Designing a nanobody against DNA polymerase beta subunit

Target, DNA polymerase beta subunit (possibly a single domain): MTKLSISNSDKKILEQILSKYPYRFYAYGSRTKGTARKYSDLDLCYQEEIPSYVLIEIKKDLEESNLPFIVELVNWKYMRPTFQKMIKKDLLPLS

Starting nanobody, numbered sequentially along the chain: QVQLQESGGGLVQAGGSLRLSCAASGTTVSTHASGWYRQAPGKEREFVAAILLSGKLAYADSVKGRFTISRDNAKNTVYLQMNSLKPEDTAVYYCAVNYLPADGSTSKLYWGQGTQVTVSS

This is the structural model for those sequences.
């Protein structure tokens, strides 16, 4: 059973930021696999085309937040197909 | 519970106009990000327009200058005014609202059931 490996207070900060935007984000990587260290990045992807000026705004909000780790945003469509296959079953929807 | 009801779709000639409505219940559109998406047969759902929580508007390049998103807070309704319609705009249009509970717990993106827009040449 997959769970996002972040504190409840950090999850609340993350959800507050992502809810400003009507897009769906999915977590993957170490924080969904139980291999995350305390300051490991949070890896997020999105599947819809988000306008670049909106992406800049989302990234700025995340960077300026009190989150203790970096949040990486990646467009699913630009991931290598072999990597997509590897992580597809582990994608954890956030919003 | 949050529910979204789209209306205003139909058949229209190229160059024509339609206004889509999305009536929301179980939430208030003025305090949440909202938007419109569309899906044509055989294609992936794509972003059309959004009202961000900040109040800023965002549009996909393919509709910029032709479509306008707006909302009426008193009616708890989001609109999409579509002008200069092209056959390429033919799709099912979906309203979306990103709902964040007051306690700041898990946000959720809610979708309507969609309304068909068909643009004939």
């Amino acid at each position: 059973m997959t769970k996002l490996s972040i504190s409840n207070s950090d999850k609340k900060i993350l959800e507050q930021i992502l809810s400003k935007y009507p897009y769906r984000f999915y977590a993957y990587g170490s924080r969904t696999k139980g291999t995350a260290r305390k300051y490991s990045d949070l890896d997020l992807c999105y599947q819809e085309e988000i306008p670049s000026y909106v992406l800049i705004e989302i990234k700025k909000d995340l960077e300026e937040s009190n989150l203790p780790f970096i949040v990486e945003l990646v467009n699913w469509k630009y991931m290598r197909p072999t990597f997509q296959k590897m992580i597809k079953k582990d994608l954890l929807p956030l919003s | 519970q949050v529910q979204l009801q789209e209306s205003g779709g139909g058949l229209v000639q190229a160059g024509g106009s339609l206004r889509l409505s999305c009536a929301a219940s179980g939430t208030t559109v003025s305090t949440h990000a909202s938007g419109w998406y569309r899906q044509a047969p055989g294609k992936e759902r794509e972003f059309v327009a959004a009202i961000l929580l900040s109040g800023k508007l965002a549009y996909a390049d393919s509709v910029k200058g032709r479509f306008t998103i707006s909302r009426d807070n008193a009616k708890n309704t989001v609109y999409l005014q579509m002008n200069s319609l092209k056959p390429e705009d033919t799709a099912v249009y979906y309203c979306a609202v990103n709902y964040l509970p007051a306690d700041g717990s898990t946000s959720k993106l809610y979708w309507g059931q969609g309304t068909q827009v068909t643009v004939s040449s």

Every structure and binding outcome described here came from computation, and none was measured experimentally.

The first mutant combined the nanobody changes S34A and N98R. S34 in CDR1 had grazed target P22, while N98 in CDR3 had hydrogen bonded to the backbone of target L18 and Y21 and rested against S19. Predicted binding was improved, and the mutant became the running best. A34 remained peripheral, but R98 hydrogen bonded to the target backbone at L18, Y23 and L94 and lay against L18, S19 and P22. Framework Y37 and F47 gained contacts with target E48, and R45 with R24, although Y37 and L109 left Y23. Arginine's reach and multiple donors probably suited these backbone carbonyls, but the two changes were not tested separately.

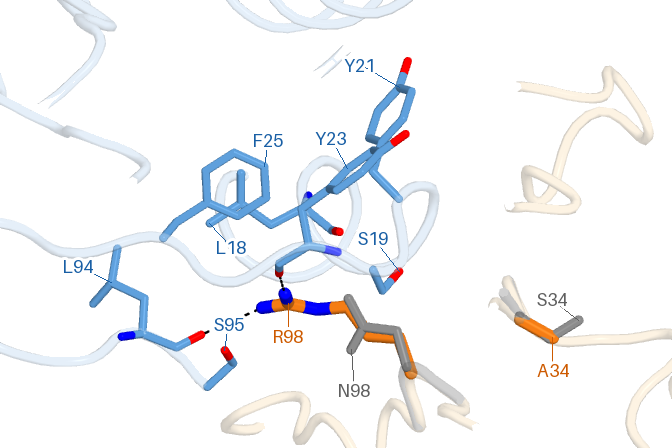
N98R and S34A near target L18, Y23 and L94, with old side chains gray, new ones orange and target residues blue. The close-ups each come from a single predicted structure, whose polar contacts are dashed; some don't hold up in repeat predictions, and the text doesn't count them.

Next came L100F, G104P and L109P, all in CDR3. L100 had lain against target Q16 and S19, G104 had skirted K12 and E15, and L109 had rested on P22. The changes were predicted to destabilize the complex severely, and no reliable binding mode emerged. Two new prolines may have distorted the loop.

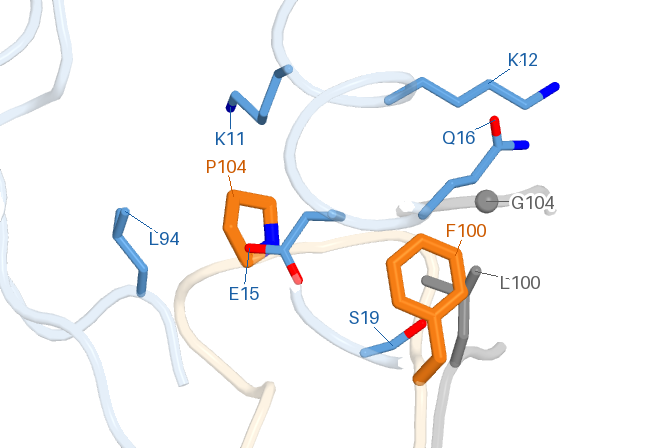
L100F and G104P with target K12, E15, Q16 and S19.

K56R altered a CDR2 lysine that formed a salt bridge with target E57. Predicted binding was essentially unchanged, so the running best kept its lysine. R56 preserved the bridge and added contact with target Y53, while nanobody L57 lost a backbone hydrogen bond to that tyrosine. Either positive side chain appeared to serve.

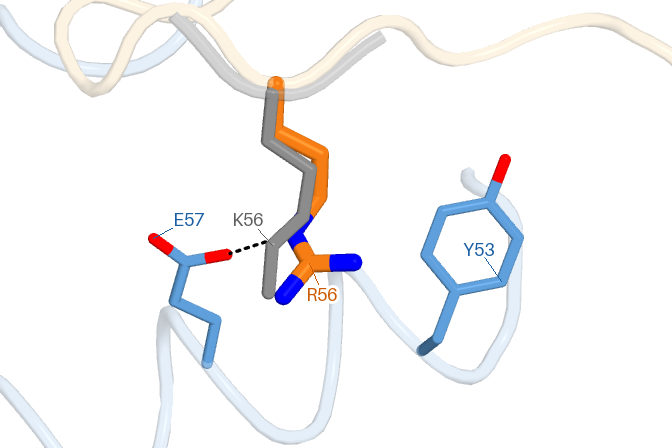
K56R with target Y53 and E57.

L53F was paired with S107T. L53 in CDR2 had leaned on target K20 and shared a main-chain hydrogen bond with it, and S107 in CDR3 had hydrogen bonded to target E15 through both backbone and side chain. The modelled interface deteriorated sharply, leaving no dependable placement of the nanobody. Either the aromatic ring or threonine's extra methyl group could have been responsible.

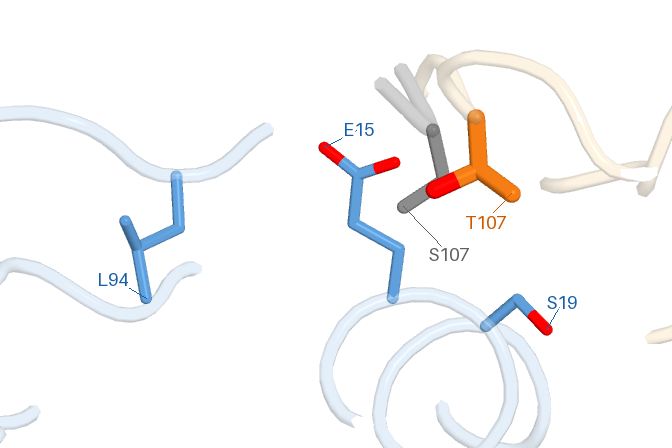
S107T with target E15, S19 and L94.

L53W, made alone, put a larger ring in place of the leucine beside target K20. It was expected to reduce affinity greatly. W53 retained both the main-chain bond and the packing with K20, so the contacts did not explain the loss.

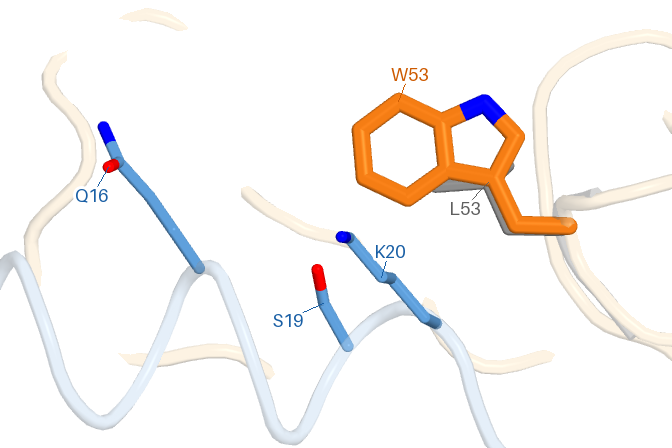
L53W with target Q16, S19 and K20.

S107K exchanged the serine bonded to target E15 for a lysine. Predicted binding was strongly reduced, and the complex could not be modelled with confidence. Although lysine could in principle pair with glutamate, this site probably needed serine's small size and short-range hydrogen bond.

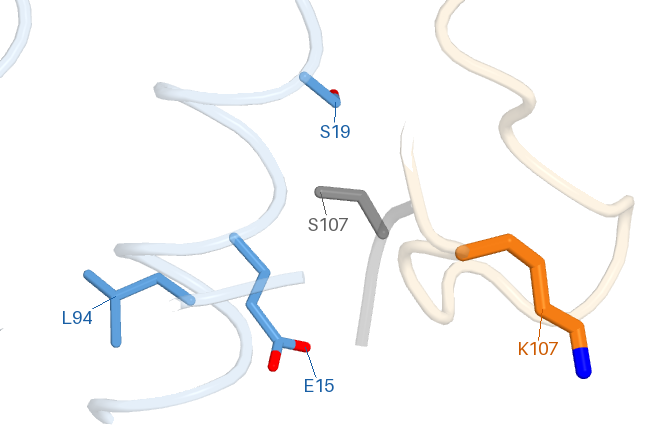
S107K with target E15, S19 and L94.

Another mutant carried A33D, G35Y and L53E. In CDR1, A33 had nestled against target K20, Y21 and P22, and G35 had brushed P22, while L53 in CDR2 had adjoined K20. Together they were predicted to destabilize the complex heavily, with no credible arrangement found. Burying a charge or a large ring against the target's Y21–P22 loop may have been costly.

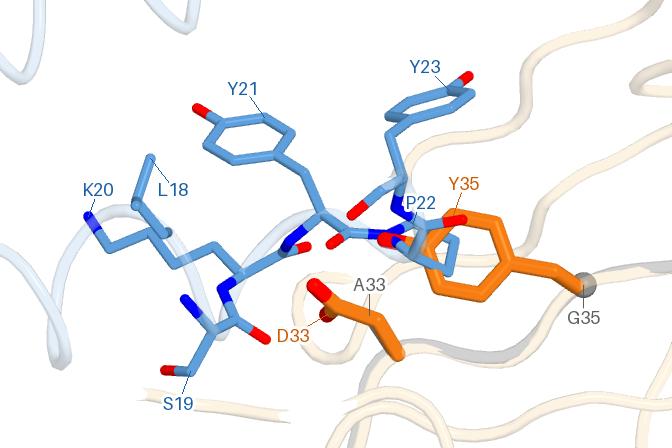
A33D and G35Y, overlaid on the running best's pose, with target K20, Y21 and P22.

L53W was then combined with G104W, replacing the leucine on target K20 and the glycine at the edge of K12 and E15. The modelled interface deteriorated drastically, and the nanobody's position became uncertain. L53W had been harmful by itself, so little could be inferred about G104W.

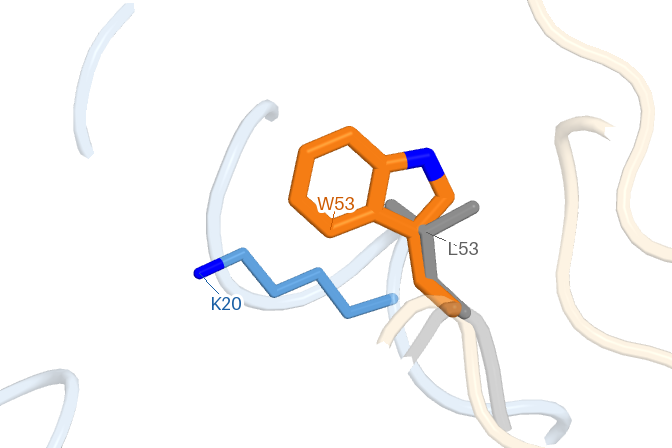
L53W with target K20.

A34L, L52Q and S107D followed. A34 had lightly touched target P22, L52 in CDR2 had sat against Y21 and V54, and S107 had bonded to E15. This set was expected to reduce affinity substantially and yielded no trustworthy complex. Glutamine may have weakened a hydrophobic patch, and aspartate may have repelled target E15.

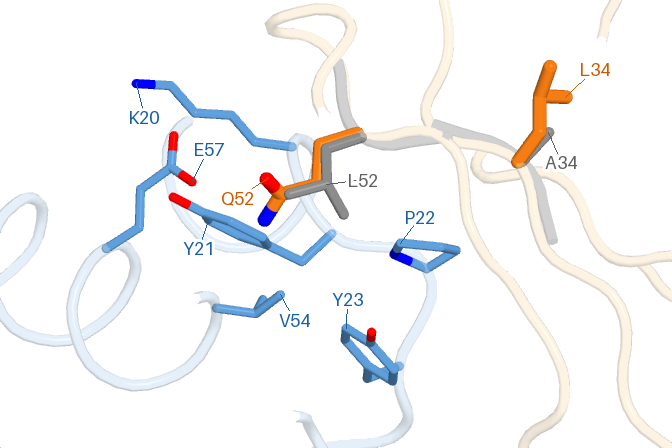
L52Q and A34L, overlaid on the running best's pose, with target Y21, P22 and V54.

P101S replaced a CDR3 proline that had no persistent contact with the target. The modelled interface improved, and this mutant became the running best. S101 also stayed clear of the target, but nanobody S105 gained a backbone hydrogen bond to target K11 and contact with K12. L109 returned to target Y23, while T106 lost its bond to K11. Removing proline's constraint probably let the loop settle differently.

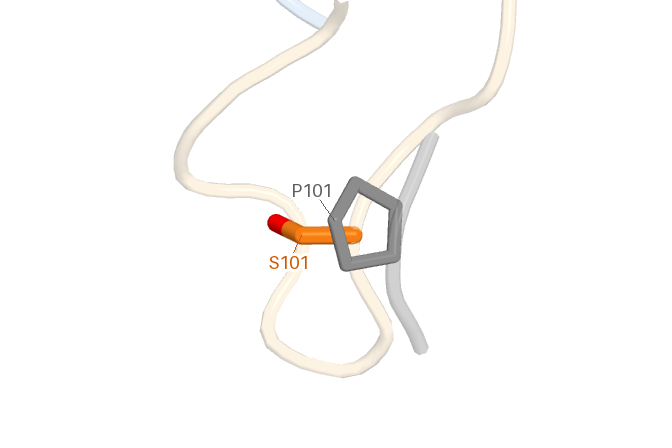
Close-up of P101S, with no target residue near enough to be drawn.

G35L, Y59L and G104N involved residues with only glancing contacts: G35 with target P22, Y59 in CDR2 with P51 and Y53, and G104 with K12 and E15. Predicted binding was greatly reduced, and no convincing binding mode remained. Such light contacts did not account for this, though either glycine may have provided needed space or flexibility.

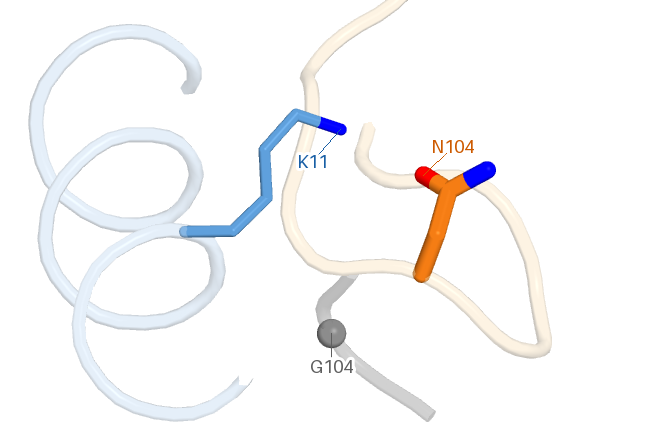
G104N, overlaid on the running best's pose, with target K11.

D103S, T106N and L109V were introduced together in CDR3. The backbone of D103 had hydrogen bonded to target K12, T106 had grazed K11 and E15, and L109 had covered P22, Y23 and R24. A large destabilization of the complex was predicted, without a reliable structure. The shorter valine may have fallen short of the surface that leucine covered, though its effect was not isolated.

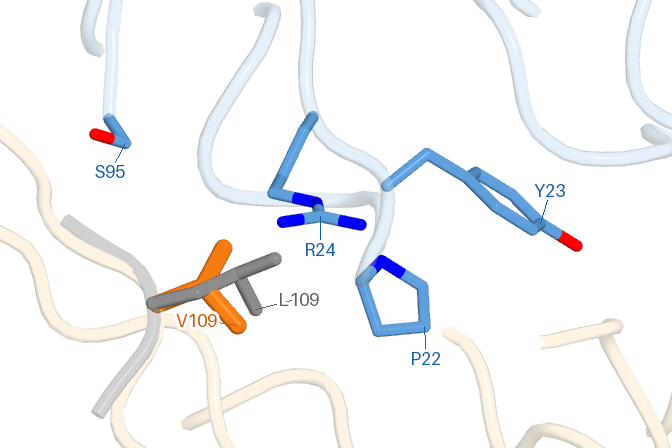
L109V with target P22, Y23 and R24.

G35L was also tried with Y59R and T106V. The old residues had made marginal contact with the target, G35 at P22, Y59 at P51 and Y53, and T106 at K11 and E15. The modelled interface deteriorated severely, and the partners found no well-defined fit. Crowding at position 35 would be consistent with both G35L mutants and with G35Y, but other changes accompanied each.

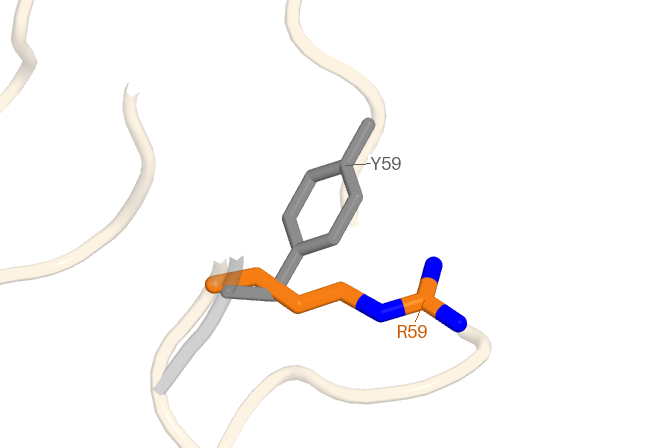
Y59R, overlaid on the running best's pose, with no target residue near enough to be drawn.

A34M, A102P and T106S made up the next mutant. A34 had brushed target P22, A102 in CDR3 had made no lasting contact, and T106 had skirted K11 and E15. The combination was expected to enhance affinity and was carried forward as the running best. M34 still only grazed target P22, P102 stayed off the target, S106 lightly touched E15, and S105 lost contact with K12. The contacts did not explain the gain, which may have reflected better internal packing or a stiffer loop.

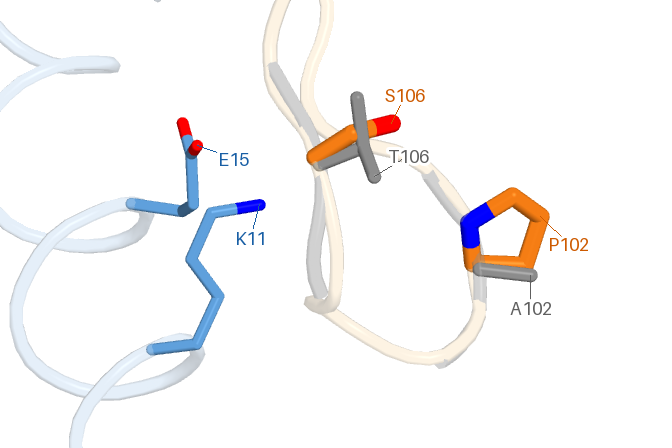
T106S and A102P with target K11 and E15.

D103S, G104K and S106D changed CDR3 residues lying loosely beside the target, D103 near K12, G104 near K12 and E15, and S106 near E15. Predicted binding was reduced, and the running best stood. S103 remained peripheral, K104 met target Q16, and D106 formed a salt bridge with K11 but also approached the like-charged E15. Nanobody L109 lost contact with target Y23. The repulsion and lost packing may have outweighed the new bridge.

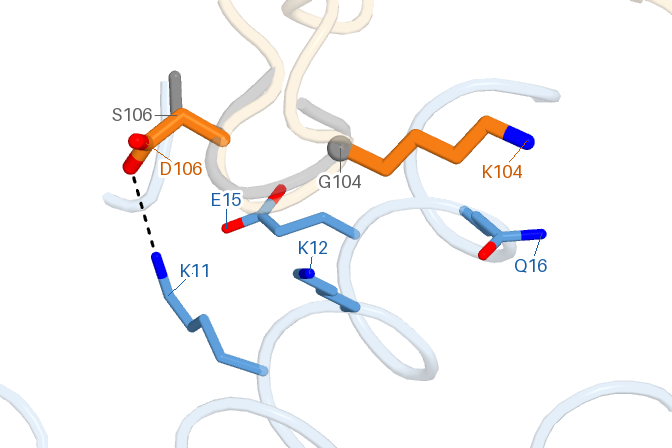
G104K and S106D with target K11, K12, E15 and Q16.

L57I and Y59P in CDR2 were joined with S107R. Nanobody L57 had brushed target Y53, Y59 had brushed P51 and Y53, and S107 had bonded to E15 while touching S19. These changes were predicted to destabilize the complex greatly, leaving its geometry unresolved. As with lysine, a long side chain at 107 probably fitted poorly, and proline may also have disturbed the strand at 59.

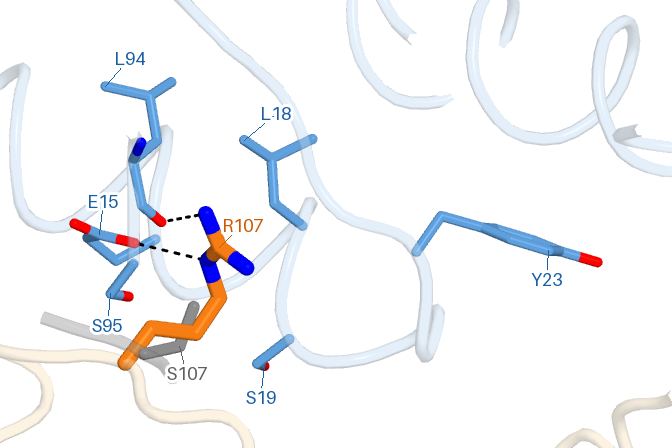
S107R with target E15, L18 and S19.

A33V, R98L and L100Y altered residues in close contact with the target. A33 had fitted against K20, Y21 and P22, R98 had bonded to the backbone of L18, Y23 and L94, and L100 had lain along E15, Q16 and S19. Expected affinity was sharply reduced, and no dependable complex was obtained. Leucine could not supply arginine's side-chain hydrogen bonds, and the added bulk at 33 and 100 may have compounded the loss.

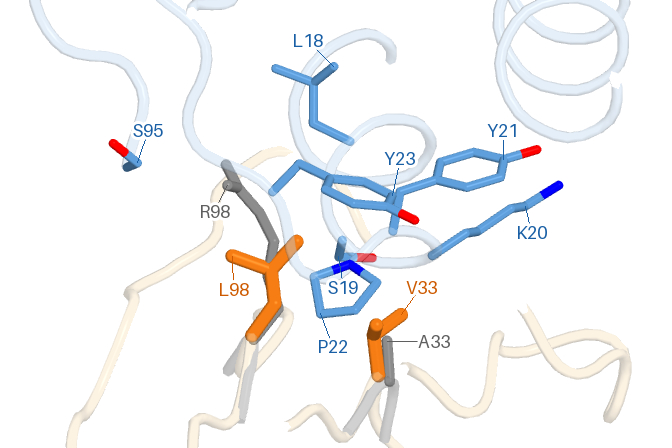
R98L and A33V, overlaid on the running best's pose, with target L18, Y21, P22 and Y23.

L109T placed a smaller, polar residue where leucine had covered target P22, Y23 and R24. The modelled interface deteriorated markedly. T109 made no sustained contact with the target, and the nanobody also lost the bonds from R45 to target R24 and from R98 to L18, along with the packing of F47 on E48. A new contact between S105 and target K12 did not compensate, and nanobody D61 drew near the like-charged target E49. Leucine probably anchored this region and steadied its neighbours.

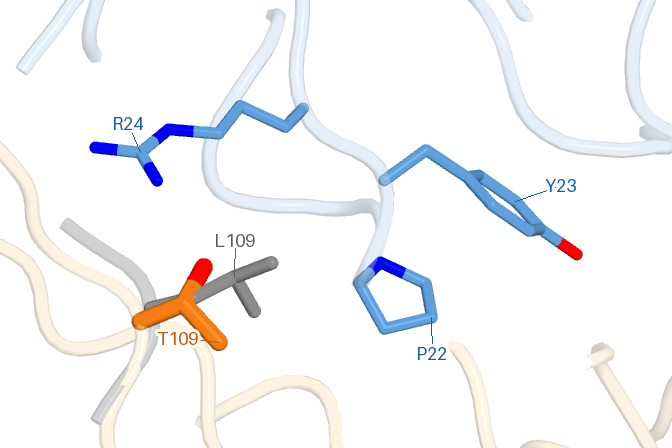
L109T with target P22, Y23 and R24.

The best design overall carried S34M, N98R, P101S, A102P and T106S. Its predicted binding was greatly improved over the start, and its interface was modelled with confidence.

Final nanobody: QVQLQESGGGLVQAGGSLRLSCAASGTTVSTHAMGWYRQAPGKEREFVAAILLSGKLAYADSVKGRFTISRDNAKNTVYLQMNSLKPEDTAVYYCAVRYLSPDGSSSKLYWGQGTQVTVSS

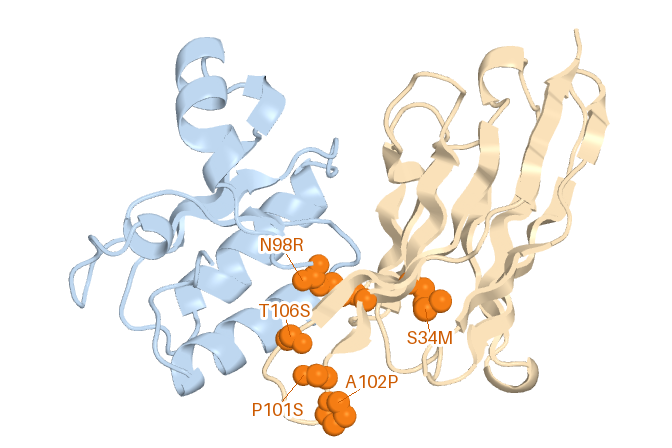
The final complex, with the target pale blue, the nanobody pale orange and side chains differing from the start as orange spheres.

The predictions favored a binder built around target L18 to R24. Arginine at nanobody position 98 supplied hydrogen bonds to the target backbone, leucine at 109 covered P22, Y23 and R24, and a small serine at 107 bonded to E15. Leucine was preferred to tryptophan at 53, beside target K20, and either lysine or arginine at 56 paired with target E57. Nonpolar A33, A50, L52 and L100 completed the packing, with framework Y37 and F47 reaching target E48, although these were not varied singly. Serine was favored over proline at 101, apparently through loop shape.

The clearest things to avoid were tryptophan at 53, lysine at 107 and threonine at 109. Every other replacement at those positions also fared poorly in the predictions, as did larger residues at 33, 35, 100 and 104 and acidic residues near target E15, though only in combined mutants where no single change could be blamed.